Side-chain swaps in a minibinder directed at Francisella SecB

A phenylalanine on a target helix, flanked by nonpolar and polar side chains, marked the site studied on protein-export protein SecB 1 from Francisella tularensis subsp. holarctica. All structures and outcomes were computed rather than measured, and real binding may differ.

Target sequence: MDQQAQPQFQIQKVYVKDLSFSIPNSDKIWTTNWKPELHTDLKVEATKLPEENTYETVLTLEVKVENDGMVAFEAEVKQAGIFTVANMQEAQIEHAKKAFCPNILYHYAREAISDLVISGGFPQLCLSAVNFDAMYQDSLKESADSKQH

Starting 86-residue minibinder: MSLEEKIEEVLEIIYENLEGEFSEEEEEKIREVEDELIRMLAEGNIQLAFLLWLLLYNRDVFKGYSPEEIRDFLAEAVEEWRRENQ

Here is the predicted structure of the unmutated complex.
Amino acid sequence: MDQQAQPQFQIQKVYVKDLSFSIPNSDKIWTTNWKPELHTDLKVEATKLPEENTYETVLTLEVKVENDGMVAFEAEVKQAGIFTVANMQEAQIEHAKKAFCPNILYHYAREAISDLVISGGFPQLCLSAVNFDAMYQDSLKESADSKQH
Amino acid sequence: MSLEEKIEEVLEIIYENLEGEFSEEEEEKIREVEDELIRMLAEGNIQLAFLLWLLLYNRDVFKGYSPEEIRDFLAEAVEEWRRENQ
């Protein structure tokens, strides 16, 4: 029996698919004492592409900062990548698409958001690390629980 | 400790545990190196980080391979990393 080719992963391209930034209260926010409340939201979407073993993952990172009940700024990036994931079973490829790929993209997304925030004239944000493997495992538990109705 | 030294340490942990389980402390060391490789990402060194990620989170991928094959996969990925991070 011949040996199977090893598990393979390649980044084909990383790009910003969409980017936005706004300061809805620019007339008032600059004179307040800076005591920010950070709100983040993450969404991962993966799509199989026509080329063999090729997938697009899009990580949407939304950031809203409120200061004393007033929105200071809102930022969003849709950070995308095209990846080749090969020589594994479909369930294992799904795990890579939903955890490993987004983890790569998050580092780019954090930088994109940080650059927008600094350009907007606000202090740099410290965005926490994200455990995408835990998020993936939680999503599997939710699917299993809904099937038990 | 340099990233190359951390990689060597983690490979030793992996080689000693190819047929067993990692302790929590060993997993943390492997995770630290995987995270650092991803943070320092140039396109050409992702395969090493990917193999470490599989060993941490989806080790069943390797059930069809001998320990020698797994060592070869890791050694090749390390060699690629070195070529691109000189």

That phenylalanine, F100, initially lay against binder I38, I46, F50 and W53. Each mutant was built from and compared with the working design, the best binder up to that point. All swaps were in the binder.

(1) In L41I+I46A+L51F+V61I, the original L41 had touched target Y108, and I46 target F9, I11, F100 and I104. L51 and V61 lay by target P7. Predicted affinity fell. I41 shifted to target F100 and I104, A46 retained only F9 and I11, and binder W53 lost its hydrogen bond to target D133. Alanine may have been too short for this nonpolar patch, although its effect was not isolated.

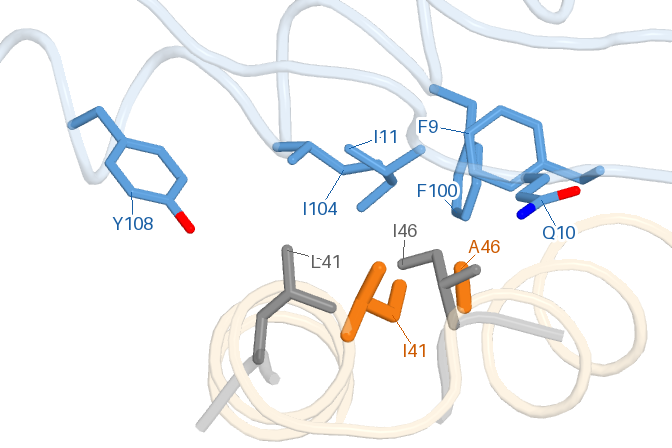
I46A and L41I near target F9, I11, F100, I104 and Y108, with old side chains gray, new ones orange and target residues blue. In every panel, a dashed line is a polar contact in that particular model; the text goes by what most predictions agree on, which may be fewer bonds.

(2) I14V+E43A+N58E+F73M replaced N58, against target Q92, and F73, against target Q6; I14 and E43 made little or no contact. The mutant came out ahead in the prediction and became the working design. Loop residue E58 kept Q92 and added packing and a hydrogen bond with target H95, while M73 stayed on Q6. Glutamate's longer reach and ability to accept a hydrogen bond from histidine plausibly contributed.

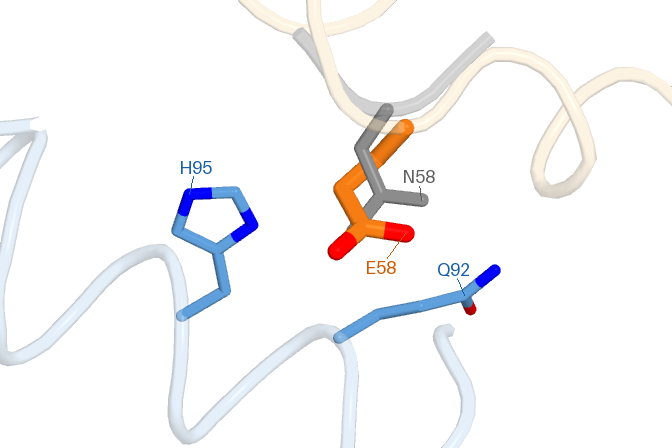
N58E beside target Q92 and H95.

(3) E4A+L41P+V61A shortened loop residue V61, which touched target P7, M88 and Q92. Neither E4 nor, at this stage, L41 had a stable contact. Predicted binding was improved, and the swaps were carried forward. P41 rested on target Y108, and A61 kept only M88. Proline restricts the backbone and may have steadied its loop, but the gain could not be assigned to one swap.

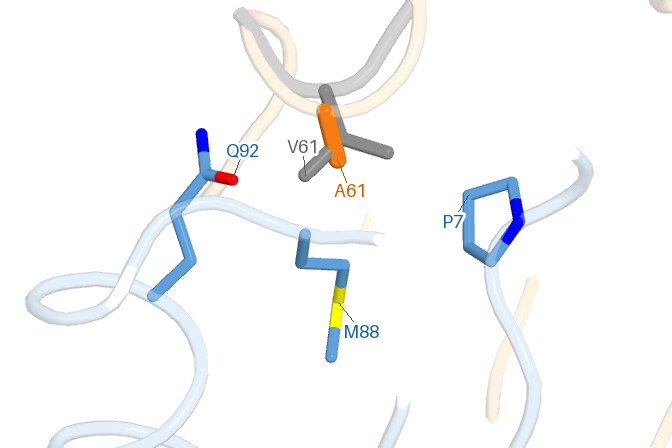
V61A with target P7, M88 and Q92.

(4) Before I38Y+W53T+E76Q, I38 on helix 2 contacted target F100, N103, I104 and H107. W53 on helix 3 covered target H95, A96 and F100 and hydrogen-bonded to D133; E76 had no lasting partner. The calculation disfavored the mutant. T53 reached only F100 and Y38 lost H107, losses that probably outweighed new hydrogen bonds from Q76 to target Q3 and Q6.

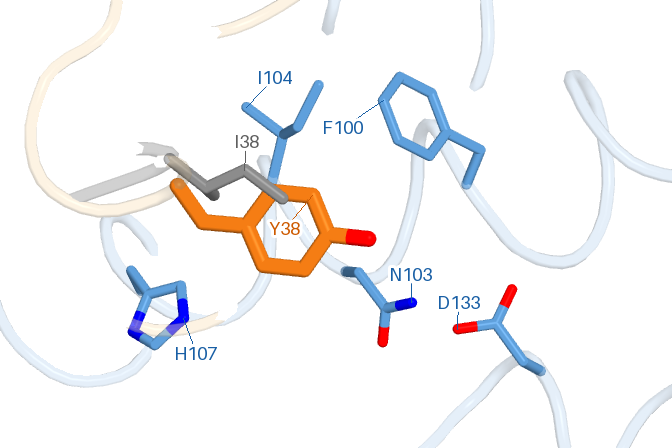
I38Y among target F100, N103, I104, H107 and D133.

(5) I46Q+M73F altered I46, on helix 3 against target F9, I11 and I104, and M73, on helix 4 against target Q6. Predicted binding was essentially unchanged, and neither swap was kept. Q46 held F9 and I11 but not I104, and F73 still met Q6. Glutamine's methylene groups may partly substitute for isoleucine, unless the two swaps offset each other.

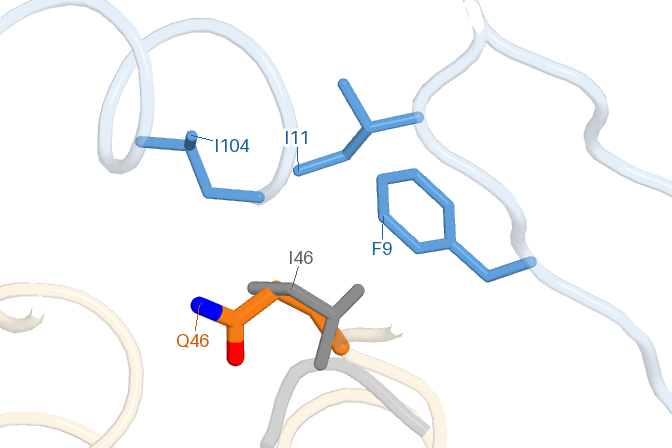
I46Q beside target F9, I11 and I104.

(6) W53Y+E58H changed the tryptophan bonded to target D133 and the glutamate bonded to target H95. Predicted affinity was far lower. Both new side chains hydrogen-bonded to H95, and Y53 also bonded to the backbone of target A96, but the D133 link was gone. Loss of that link or of the glutamate's charge may have been responsible, suggesting that hydrogen bonds here were not interchangeable.

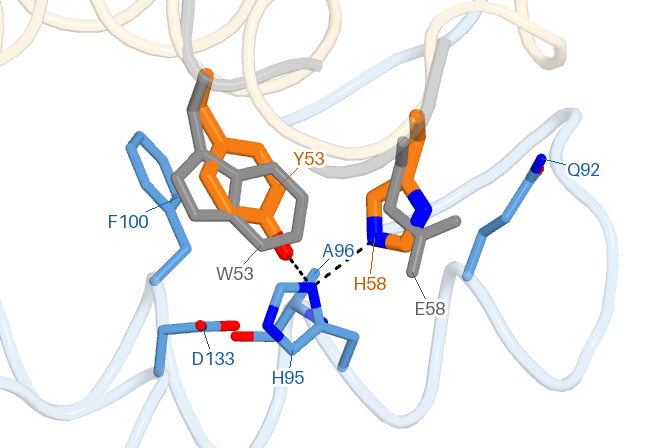
W53Y and E58H with target Q92, H95, A96, F100 and D133.

(7) Of the residues replaced in K6R+V10A+E19D+I46S, only I46 had consistently touched the target, at F9, I11 and I104. The mutant probably came out behind in the prediction and was set aside. S46 lost I104, and a small polar side chain would be expected to cover this hydrophobic surface poorly.

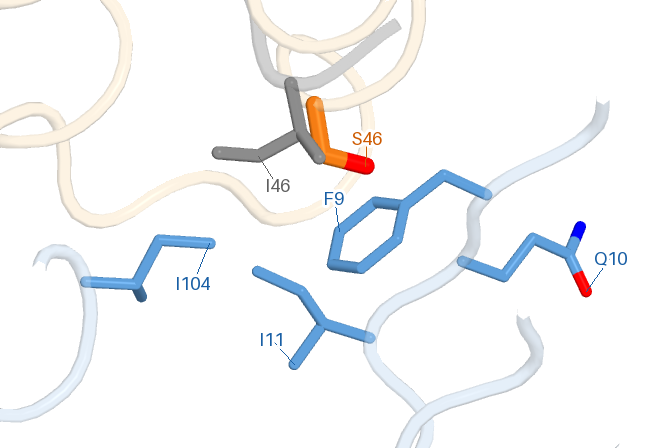
I46S near target F9, Q10, I11 and I104.

(8) M1P+K6R+A75E involved residues without persistent target contacts. Predicted affinity stayed about level, leaving the working design in place. The new side chains also found no partners. Elsewhere, binder Q47 gained hydrogen bonds to the backbone of target P7 and F9, while binder L54 and A61 left target M88, with no evident net effect.

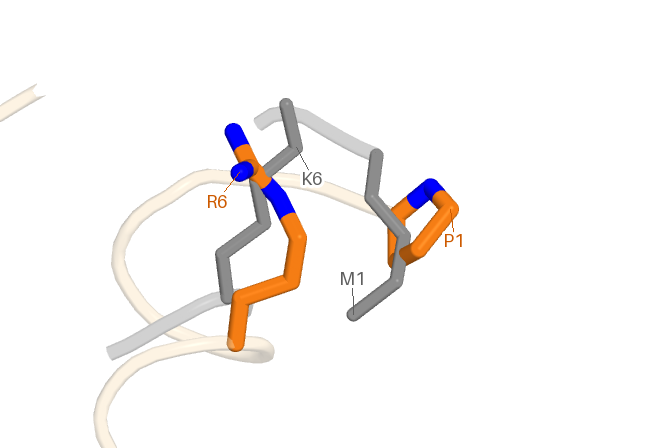
M1P and K6R, with no target residue near enough to draw.

(9) I46F+W53H placed new rings where I46 had met target F9, I11 and I104, and W53 target H95, A96, F100 and D133. Predicted binding was sharply reduced. F46 preserved the isoleucine's partners, whereas H53 touched F100 and bonded to H95 but lost A96 and D133. The smaller ring at 53 seemed the likelier cause, though crowding by F46 could not be excluded.

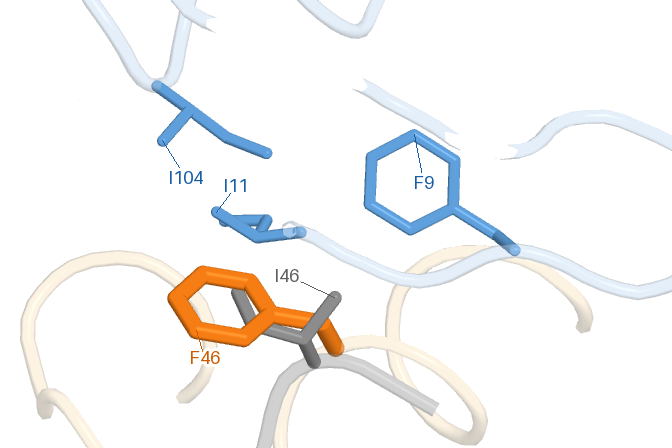
I46F against target F9, I11 and I104.

(10) E28R+W81A changed residues on helices 2 and 4, neither in regular contact with the target. Predicted affinity rose, and both swaps entered the working design. Neither R28 nor A81 engaged the target. Binder Q47 gained bonds to the backbone of target P7 and F9, but the same shift had brought no benefit in mutant 8, so the contacts did not explain this result.

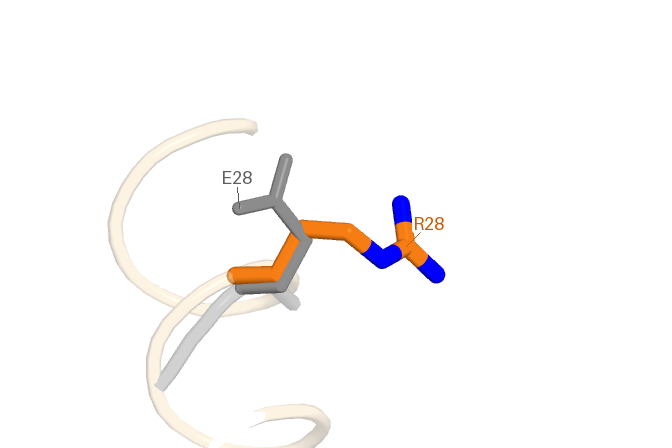
E28R, with no target residue close enough to show.

(11) In M1P+A43S+I46A, the outgoing I46 lay on target F9 and I11, while M1 and A43 had no stable partners. This mutant was disfavored by the calculation. A46 still touched both strand residues, and binder Q47 lost contact with target Q8. As in mutant 1, alanine presumably buried less nonpolar surface.

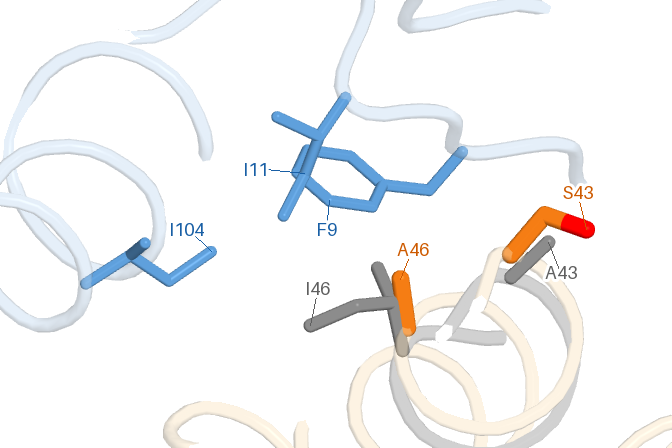
I46A and A43S near target F9, I11 and I104.

(12) P41I+G64N+Y65T altered two loops. P41 by then only grazed target I11 and Y108, G64 had no partner, and Y65 hydrogen-bonded to the backbone of target A5. Predicted affinity fell steeply. I41 settled on target N103, I104 and H107, N64 met target Q4, and T65 bonded to target Q6. However, binder E34 and I38 both left target F100, suggesting that the new contacts came at the cost of helix 2 packing.

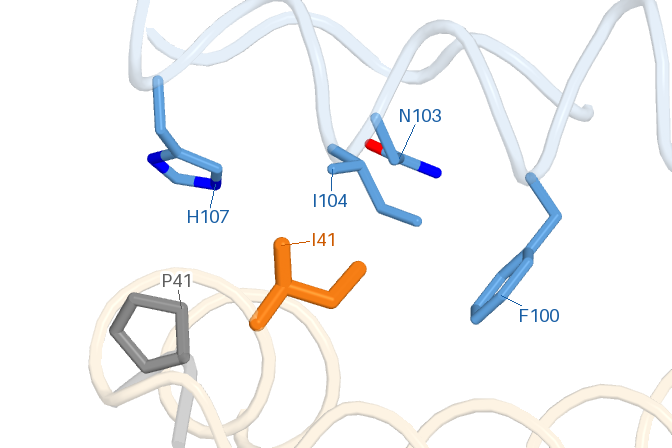
P41I near target F100, N103, I104 and H107, with the old binder superimposed on the new pose.

(13) Before R39Y+P41Q+Y57R+M73Q, R39 hydrogen-bonded to target H107, P41 brushed target I11 and Y108, Y57 touched target D133, and M73 met target Q6 and P7. The mutant came out far behind in the prediction. Q41 bonded to Y108 and the backbone of target I104, but Y39 scarcely reached H107. R57 remained against D133, while binder W53 lost its bond there. Disruption at H107 and D133 may have outweighed any new charge attraction.

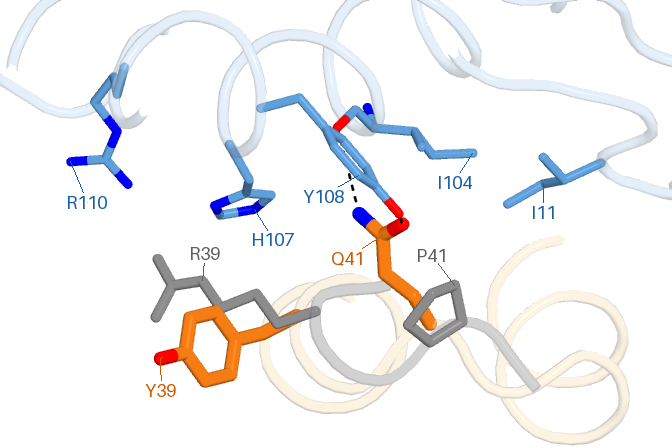
P41Q and R39Y with target I11, I104, H107, Y108 and R110.

(14) I38Y+R39S replaced the isoleucine spanning target F100, N103, I104 and H107, and the arginine bonded to H107 near the similarly charged target R110. Predicted affinity was lower. Y38 again lost H107, and S39 touched it without bonding, although binder D35 gained a bond to it. Relieving the repulsion apparently did not compensate for losing arginine's bond or isoleucine's compact fit.

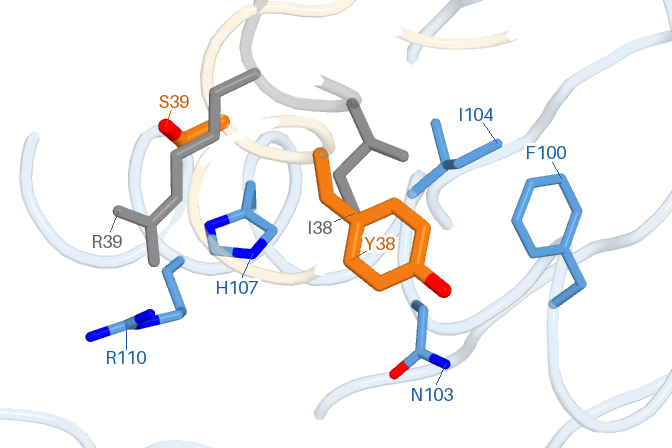
I38Y and R39S beside target F100, N103, I104, H107 and R110.

(15) R28E+I46S+K63E+D72G included one interface residue, I46, which rested on target F9 and I11. Predicted binding was reduced. S46 kept those partners, but binder E34 lost target F100 and binder F50 lost target A96. Serine's small size was again a plausible cause, as were the reversal at 28 and a flexible glycine within helix 4.

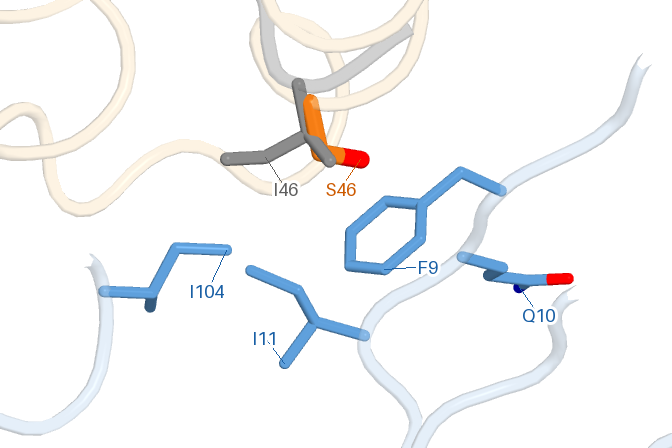
I46S with target F9, Q10, I11 and I104.

Mutant 10 was the best design overall, carrying E4A+I14V+E28R+L41P+E43A+N58E+V61A+F73M+W81A. It came out far ahead of the start in the prediction, with a confidently modelled interface.

Final sequence: MSLAEKIEEVLEIVYENLEGEFSEEEERKIREVEDELIRMPAAGNIQLAFLLWLLLYERDAFKGYSPEEIRDMLAEAVEEARRENQ

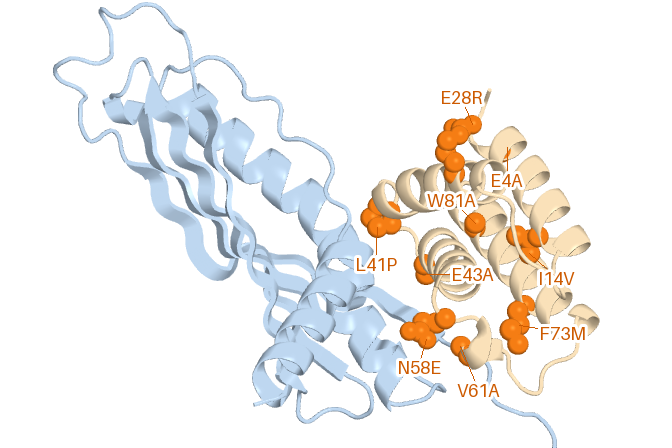
The final complex, with the target pale blue, the binder pale orange and side chains differing from the start as orange spheres.

Because swaps always came in groups, preferences at single positions remained inferences. The predictions favored nonpolar coverage of target F100 and the nearby strand by binder I38, I46, F50 and W53, although F50 was never varied. Tryptophan suited position 53, combining a broad ring with a hydrogen bond to target D133. Position 46 appeared to need a medium-sized side chain, with glutamine tolerated alongside M73F.

Around this core, the favored design had glutamate at 58 for target H95, arginine at 39 for target H107, proline at 41, and the unvaried Q47 bonding to the target backbone. The predictions argued against combinations containing alanine or serine at 46, tyrosine at 38, isoleucine or glutamine at 41, or a smaller side chain at 53, even when these brought new contacts elsewhere.